# Remodelling a minibinder against an archaeal PemK/MazF toxin

The starting design was a 93-residue minibinder that rested two helices, and a loop between them, against an archaeal type II toxin-antitoxin system toxin of the PemK/MazF family.

Target: MADEPAFERGHVIWHDGLFKTTARPWFVLSDDGHPFHGEEYLVAGVTTTQRPDAIELSETGWVVGGLPEPSYVSPWFVTTLKHADIDQGIGMVTDDLSATVCETVRTYLS

Starting design: SIVKRRRLADVFFRPMPPHLPPEEQIRRIKNKIKYAESVIKLAKKNPDDPEIQEEGKIMKKKLKILKKYLKKAEAGELDPKEIKKMNKALSKV

Predicted starting complex, target first:
């Protein structure tokens, strides 16, 4: 929708994926510093599989919303999603949890 | 912030497409229910915050609608006409 607000860093959203293997929740990494904020977002994948260095979306880490199963951000699993391809919002996490996720992603880039 | 949270609600209650498969209907309605319940819980934790109290009241109304339509979805009775009714009912709250 052209009038919808942008997603922001710390939002968790759902994208169904064209091939089902990409259908999952995604954690929004970018904010209004993104040159196409509101149209595109840098995101990290969310899964139910706990792996080393994955970041738990703990019950206390949600400000609003949540996921039905224990879920983890994979900070190495980064891509771009278009706003038009996002199917719905799921929730928003605390600033502390967002900072942890974003700092972890940064460590894989430099 | 309160502004960031309120703007998120507008996106969470985006109209559901009318031609989704049944399992997708159920998943999307359950996600909206979980969101509504979390806002209601937040309102209970913050009794002196008038903005979250108002958000909680709105979410209680949406939750009632969502539970009605979840039952229809689980029964296989949520056709495109019913989805449009649900979307309209949610938007009026």
């Amino acid at each position: 929708m052209a009038d919808e607000p942008a997603f922001e860093r710390g939002h968790v959203i759902w994208h169904d994926g064209l091939f089902k293997t990409t259908a999952r929740p995604w954690f929004v990494l970018s904010d209004d510093g993104h040159p196409f904020h509101g149209e595109e977002y840098l995101v990290a994948g969310v899964t139910t599989t706990q792996r080393p260095d994955a970041i738990e979306l703990s019950e206390t880490g949600w400000v609003v919303g949540g996921l039905p199963e224990p879920s983890y951000v994979s900070p190495w699993f980064v891509t771009t999603l278009k706003h038009a391809d996002i199917d719905q919002g799921i929730g928003m996490v605390t600033d502390d949890l967002s900072a942890t996720v974003c700092e972890t992603v940064r460590t894989y880039l430099s | 912030s309160i502004v960031k949270r309120r703007r998120l609600a507008d996106v969470f209650f985006r109209p559901m497409p009318p031609h989704l498969p049944p399992e997708e209907q159920i998943r999307r309605i359950k996600n909206k229910i979980k969101y509504a319940e979390s806002v209601i819980k937040l309102a209970k934790k913050n009794p002196d915050d008038p903005e979250i109290q108002e958000e909680g009241k709105i979410m209680k109304k949406k939750l009632k609608i969502l539970k009605k339509y979840l039952k229809k979805a689980e029964a296989g009775e949520l056709d495109p006409k019913e989805i449009k009714k649900m979307n309209k009912a949610l938007s009026k709250v």

The binder's first helix lay against target Pro5, Phe7 and the strand from Gly89 to Met92. Its second ran past target Trp14, Gln88 and the loop from Val64 to Leu67. All structures and binding outcomes here came from computation, with nothing measured experimentally.

## Tyrosine in place of Arg28

Binder Arg28, in the second helix, formed salt bridges with target Asp16 and Asp87 and leaned on Gln88. With tyrosine, predicted binding was stronger, and this variant became the running best. The ring kept only the Gln88 contact, while binder Val11 gained a backbone hydrogen bond to target Gly89. Closer seating perhaps outweighed the lost salt bridges.

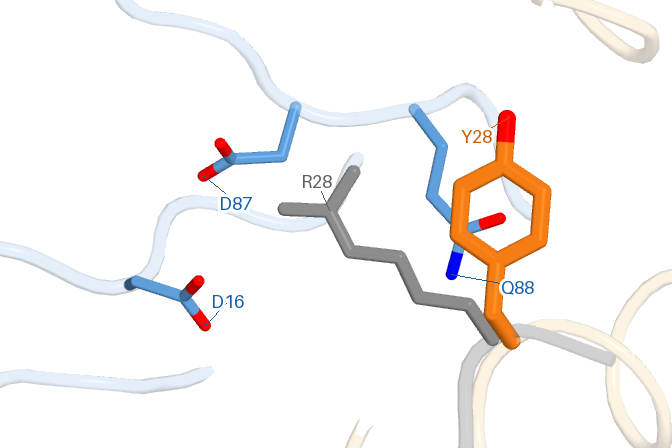
Tyrosine (orange) in place of Arg28 (gray), with target Asp16, Asp87 and Gln88 (blue). The close-ups each come from a single predicted structure, whose polar contacts are dashed; a bond that most other predictions lack is treated as absent in the text.

## Asparagine in place of Lys34, glutamate in place of Ser38

In the second helix, Lys34 lay against target Gly66 and Leu67, and Ser38 touched Val64 and hydrogen-bonded to Gly65's backbone. The variant ranked far lower, with no reliable pose. Glutamate may have crowded that loop, but neither substitution was tested alone.

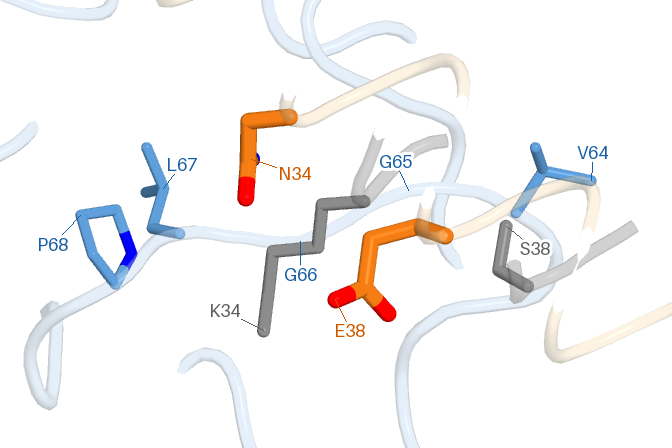
Asparagine and glutamate in place of Lys34 and Ser38, with target Val64 through Pro68.

## Phenylalanine in place of Asn31

Asn31, also in the second helix, only grazed target Gln88. The modelled interaction got stronger, and phenylalanine was kept. Its ring reached target Trp14, Leu67, Gln88 and Ile90, probably covering a largely hydrophobic patch that asparagine had left open.

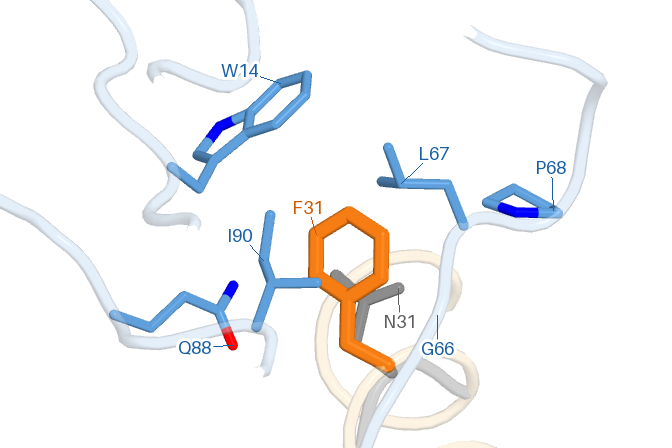
Phenylalanine in place of Asn31, with target Trp14, Leu67, Gln88 and Ile90.

## Phenylalanine in place of Arg27

A turn earlier, Arg27 rested on target Trp14 and paired with Asp16. This variant ranked lower. The ring met target Pro68 instead, and binder Glu23 lost its salt bridge to target Lys20. Arginine's long, cationic side chain probably suited tryptophan and aspartate better.

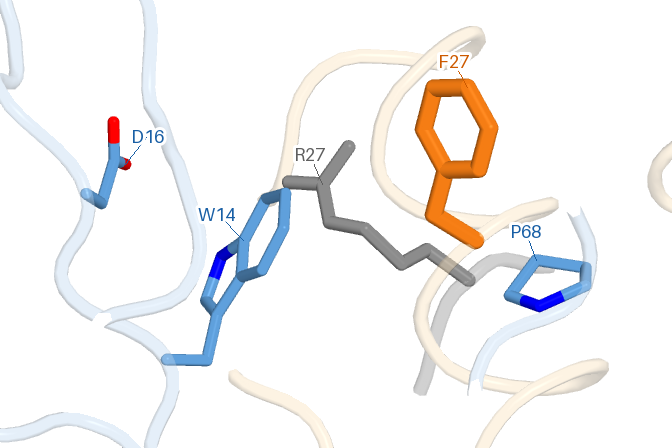
Phenylalanine in place of Arg27, with target Trp14, Asp16 and Pro68.

## Arginine in place of Tyr35

Tyr35, in the second helix, covered target Val64 and Gly65. Predicted binding was much weaker. Arginine turned to target Ile90 and Gly89's backbone, and the pose shifted, separating binder Val11 from target Phe7. The ring had apparently helped hold the binder in position.

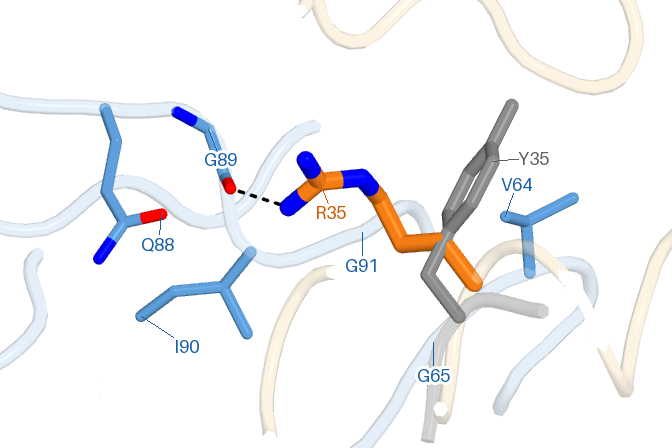
Arginine in place of Tyr35, with target Val64, Gly65, Gly89 and Ile90.

## Histidine in place of Arg27, tyrosine in place of Phe31

Arg27 engaged target Trp14 and Asp16, while Phe31 covered Trp14, Leu67, Gln88 and Ile90. The pair ranked far below the running best. Histidine found no lasting partner, and tyrosine lay against target Leu67 and Pro68. Both positions had left Trp14, a plausible cause, though their shares could not be separated.

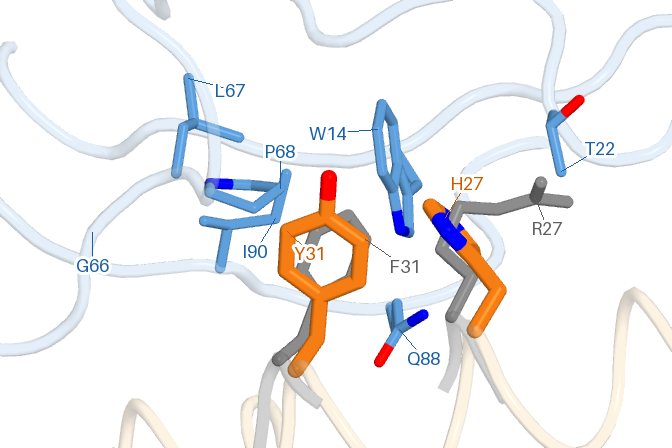
Histidine and tyrosine in place of Arg27 and Phe31, with target Trp14, Leu67, Pro68 and Ile90.

## Lysine in place of Arg7, isoleucine in place of Met16

Arg7, in the first helix, touched target Pro5; Met16, in the loop, had no consistent partner. The variant ranked higher, and both substitutions were carried forward. Lysine added a salt bridge to target Glu8, isoleucine brushed Gln88, and binder Tyr28 reached target Trp14. Those gains may have offset binder Arg27 leaving Asp16 and Phe31 leaving Leu67 and Gln88, but neither substitution could be credited alone.

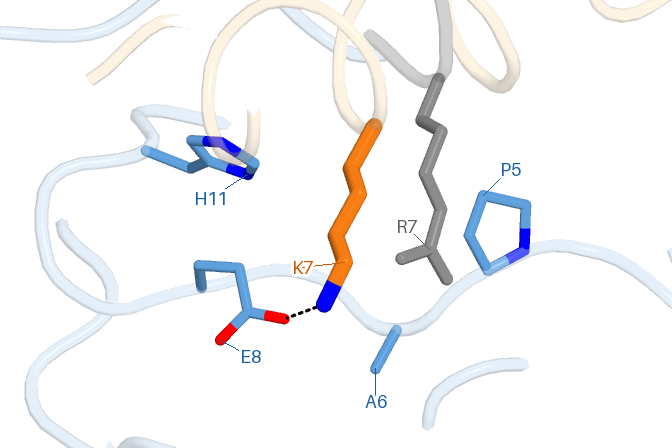
Lysine in place of Arg7, with target Pro5 and Glu8.

## Glutamate in place of Lys32

From the second helix, Lys32 hydrogen-bonded to target Gln88. Glutamate weakened the modelled interaction. It scarcely reached Gln88, and binder Tyr28 slipped off target Trp14. Losing lysine's long hydrogen-bond donor was a likely reason.

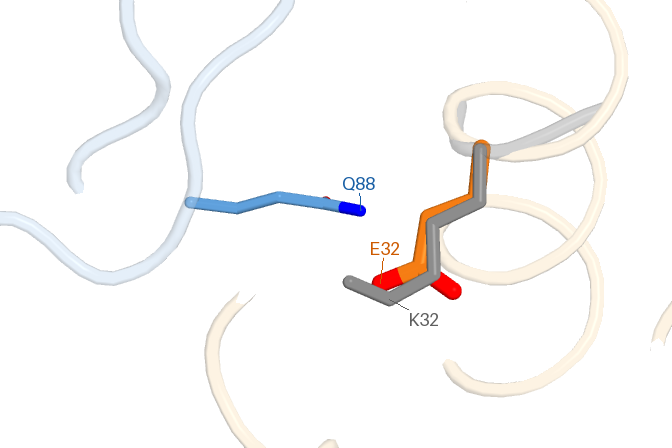
Glutamate in place of Lys32, with target Gln88.

## Proline in place of Arg27, leucine in place of Phe31

Both original residues touched target Trp14, and Phe31 also met Ile90. Predicted binding became far weaker. Proline made no sustained contact, and leucine kept only Ile90. Again Trp14 lost both partners, and proline may also have strained the helix.

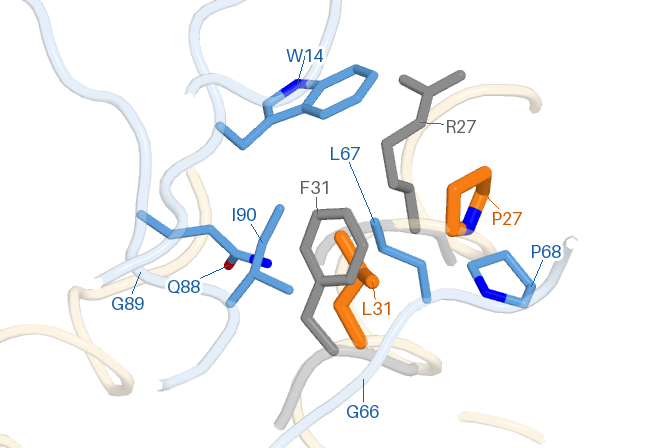
Proline and leucine in place of Arg27 and Phe31, with target Trp14 and Ile90.

## Arginine in place of Val39

Val39, further along the second helix, now only skimmed target Val64. The variant ranked lower. Arginine actually made fuller contact with Val64, so the contacts did not explain the drop.

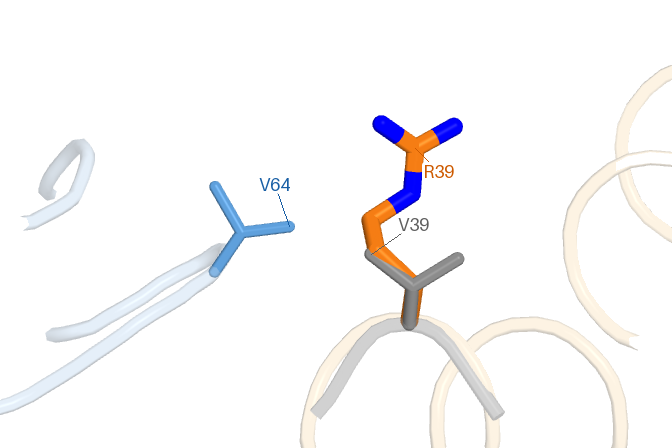
Arginine in place of Val39, with target Val64.

## Phenylalanine in place of Leu42

A turn later, Leu42 sat at the edge of target Val64. The modelled interaction got weaker. Phenylalanine found no stable partner, and binder Tyr35 lost target Gly65, suggesting that the added bulk disturbed nearby packing.

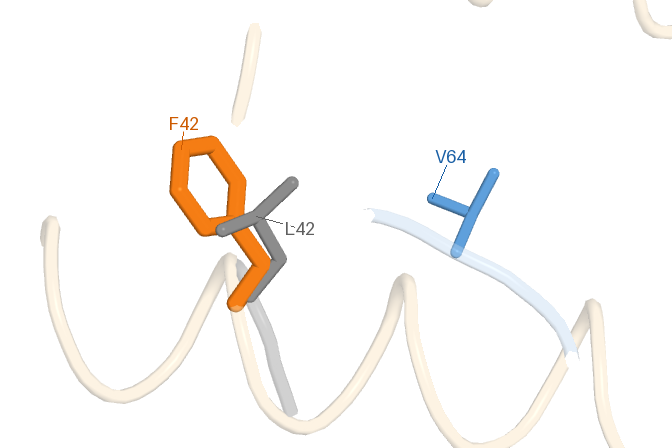
Phenylalanine in place of Leu42, with target Val64.

## Lysine in place of Tyr28

Tyr28 now spanned target Trp14 and Gln88. With lysine, predicted binding was weaker. Only the Gln88 contact remained at this position, and binder Lys32 lost its hydrogen bond. As with the original arginine, a flexible cation seemed to fit less well than a ring.

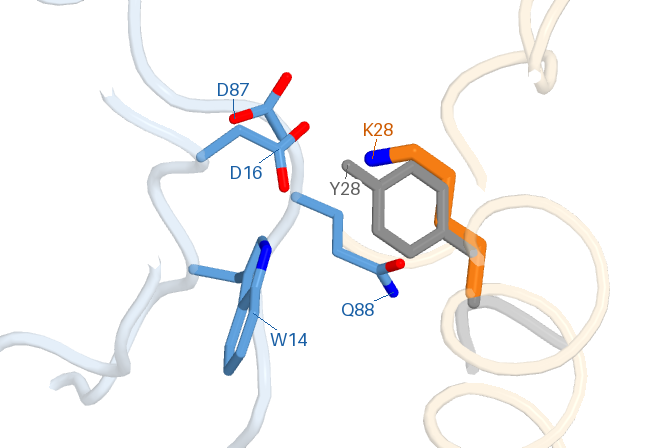
Lysine in place of Tyr28, with target Trp14, Asp16, Asp87 and Gln88.

## Tyrosine in place of Arg14, methionine in place of Tyr28

Arg14, in the loop, paired with target Glu4 and hydrogen-bonded to Ile86's backbone; Tyr28 touched Trp14 and Gln88. This combination ranked much lower. The new tyrosine hydrogen-bonded to target Glu4 and His83 but could form no salt bridge, while methionine traded Trp14 for Asp87. Either loss could have mattered.

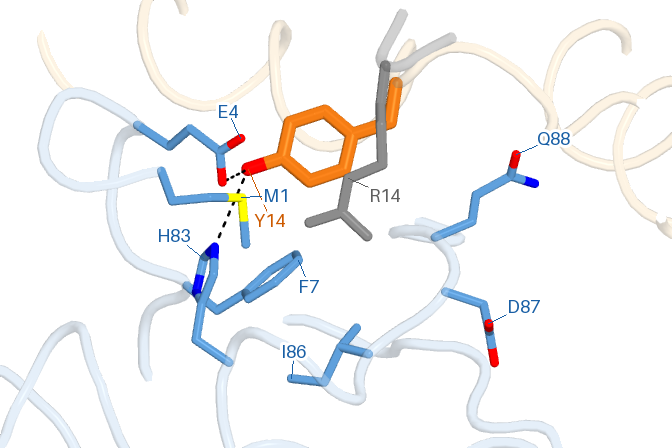
Tyrosine in place of Arg14, with target Glu4, His83 and Ile86.

## Isoleucine in place of Val11, glutamate in place of Lys45

Val11, in the first helix, nestled against target Glu4, Pro5 and Phe7; Lys45, in the second, had no regular partner. Predicted binding was stronger, and both substitutions joined the running best. Isoleucine kept those contacts and restored the backbone hydrogen bond to target Gly89, while glutamate stayed unengaged. A snugger fit at position 11 was plausible, though that substitution was never isolated.

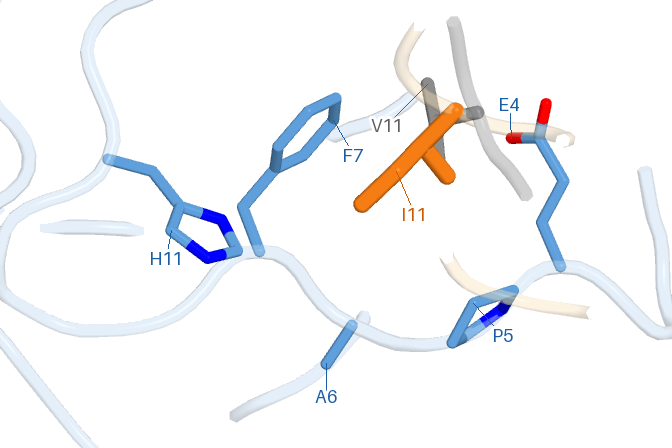
Isoleucine in place of Val11, with target Glu4, Pro5 and Phe7.

## Asparagine in place of Lys32

Lys32 still donated its hydrogen bond to target Gln88. The variant ranked lower. Asparagine only brushed target Gln88 and Gly89. Since a neutral residue and an acidic one both fell short, reach probably mattered here.

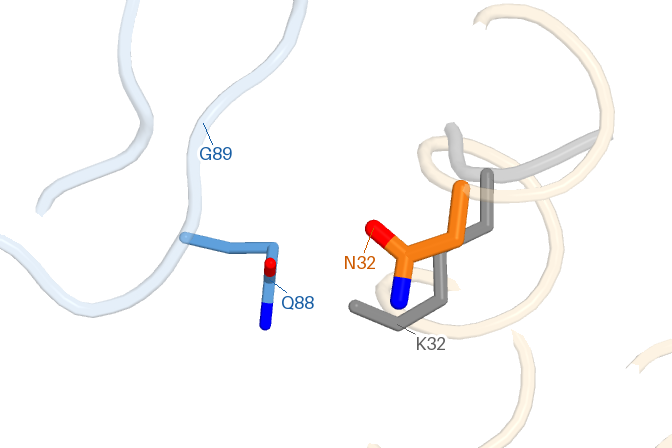
Asparagine in place of Lys32, with target Gln88 and Gly89.

## Methionine in place of Phe13

Phe13, in the loop, made no persistent contact with the target. The modelled interaction got stronger, and methionine was retained. It had no partner either, but binder Asp10 settled against target Pro5, and binder Arg14 gained a hydrogen bond to target Asp87's backbone. The effect was presumably indirect, through the loop's shape.

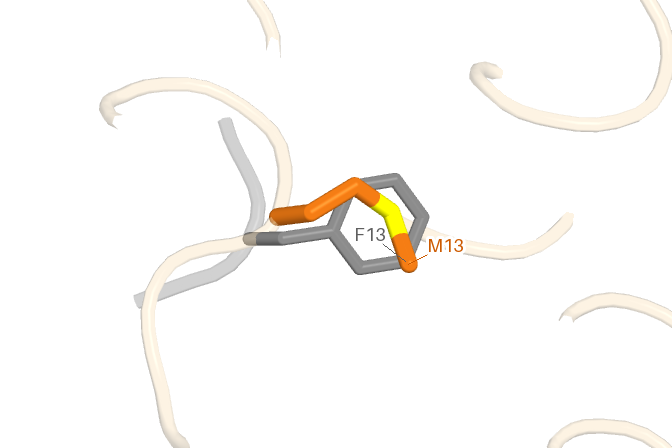
Methionine in place of Phe13, with no target residue near enough to be drawn.

## The final design and the target's preferences

That variant was the best overall, ranking far above the start with a confidently predicted interface. It carried the substituted residues Lys7, Ile11, Met13, Ile16, Tyr28, Phe31 and Glu45.

Final design: SIVKRRKLADIFMRPIPPHLPPEEQIRYIKFKIKYAESVIKLAKENPDDPEIQEEGKIMKKKLKILKKYLKKAEAGELDPKEIKKMNKALSKV

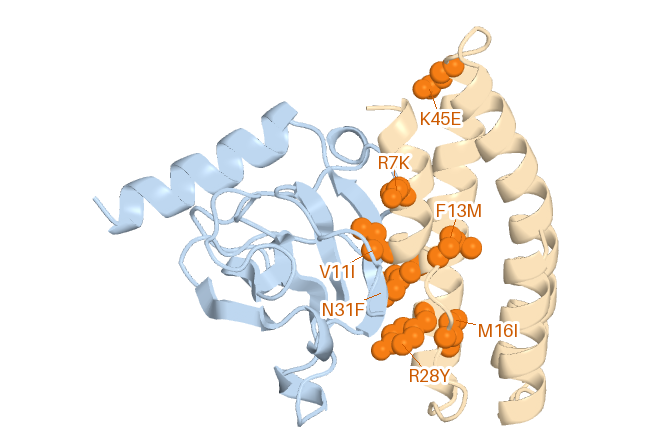
The final complex, with the target pale blue, the binder pale orange and the substituted side chains as orange spheres.

The predictions favored surrounding target Trp14 with binder Arg27 and aromatic rings at 28 and 31, with Phe31 also covering target Ile90. They favored a long donor, Lys32, for target Gln88, and Tyr35 against target Val64. The best designs also kept Lys34 and a small Ser38 along the target's glycine-containing loop.

Elsewhere, the modelled interface rested on hydrophobic binder residues: Ile11 against target Pro5 and Phe7, and Phe12, never varied, on the strand around Ile90. Binder Arg14 supplied a positive charge for target Glu4 and donors for the nearby backbone.

The predictions disfavored pulling side chains away from target Trp14, shortening binder residue 32, putting arginine at 35, and adding bulk at 39 or 42.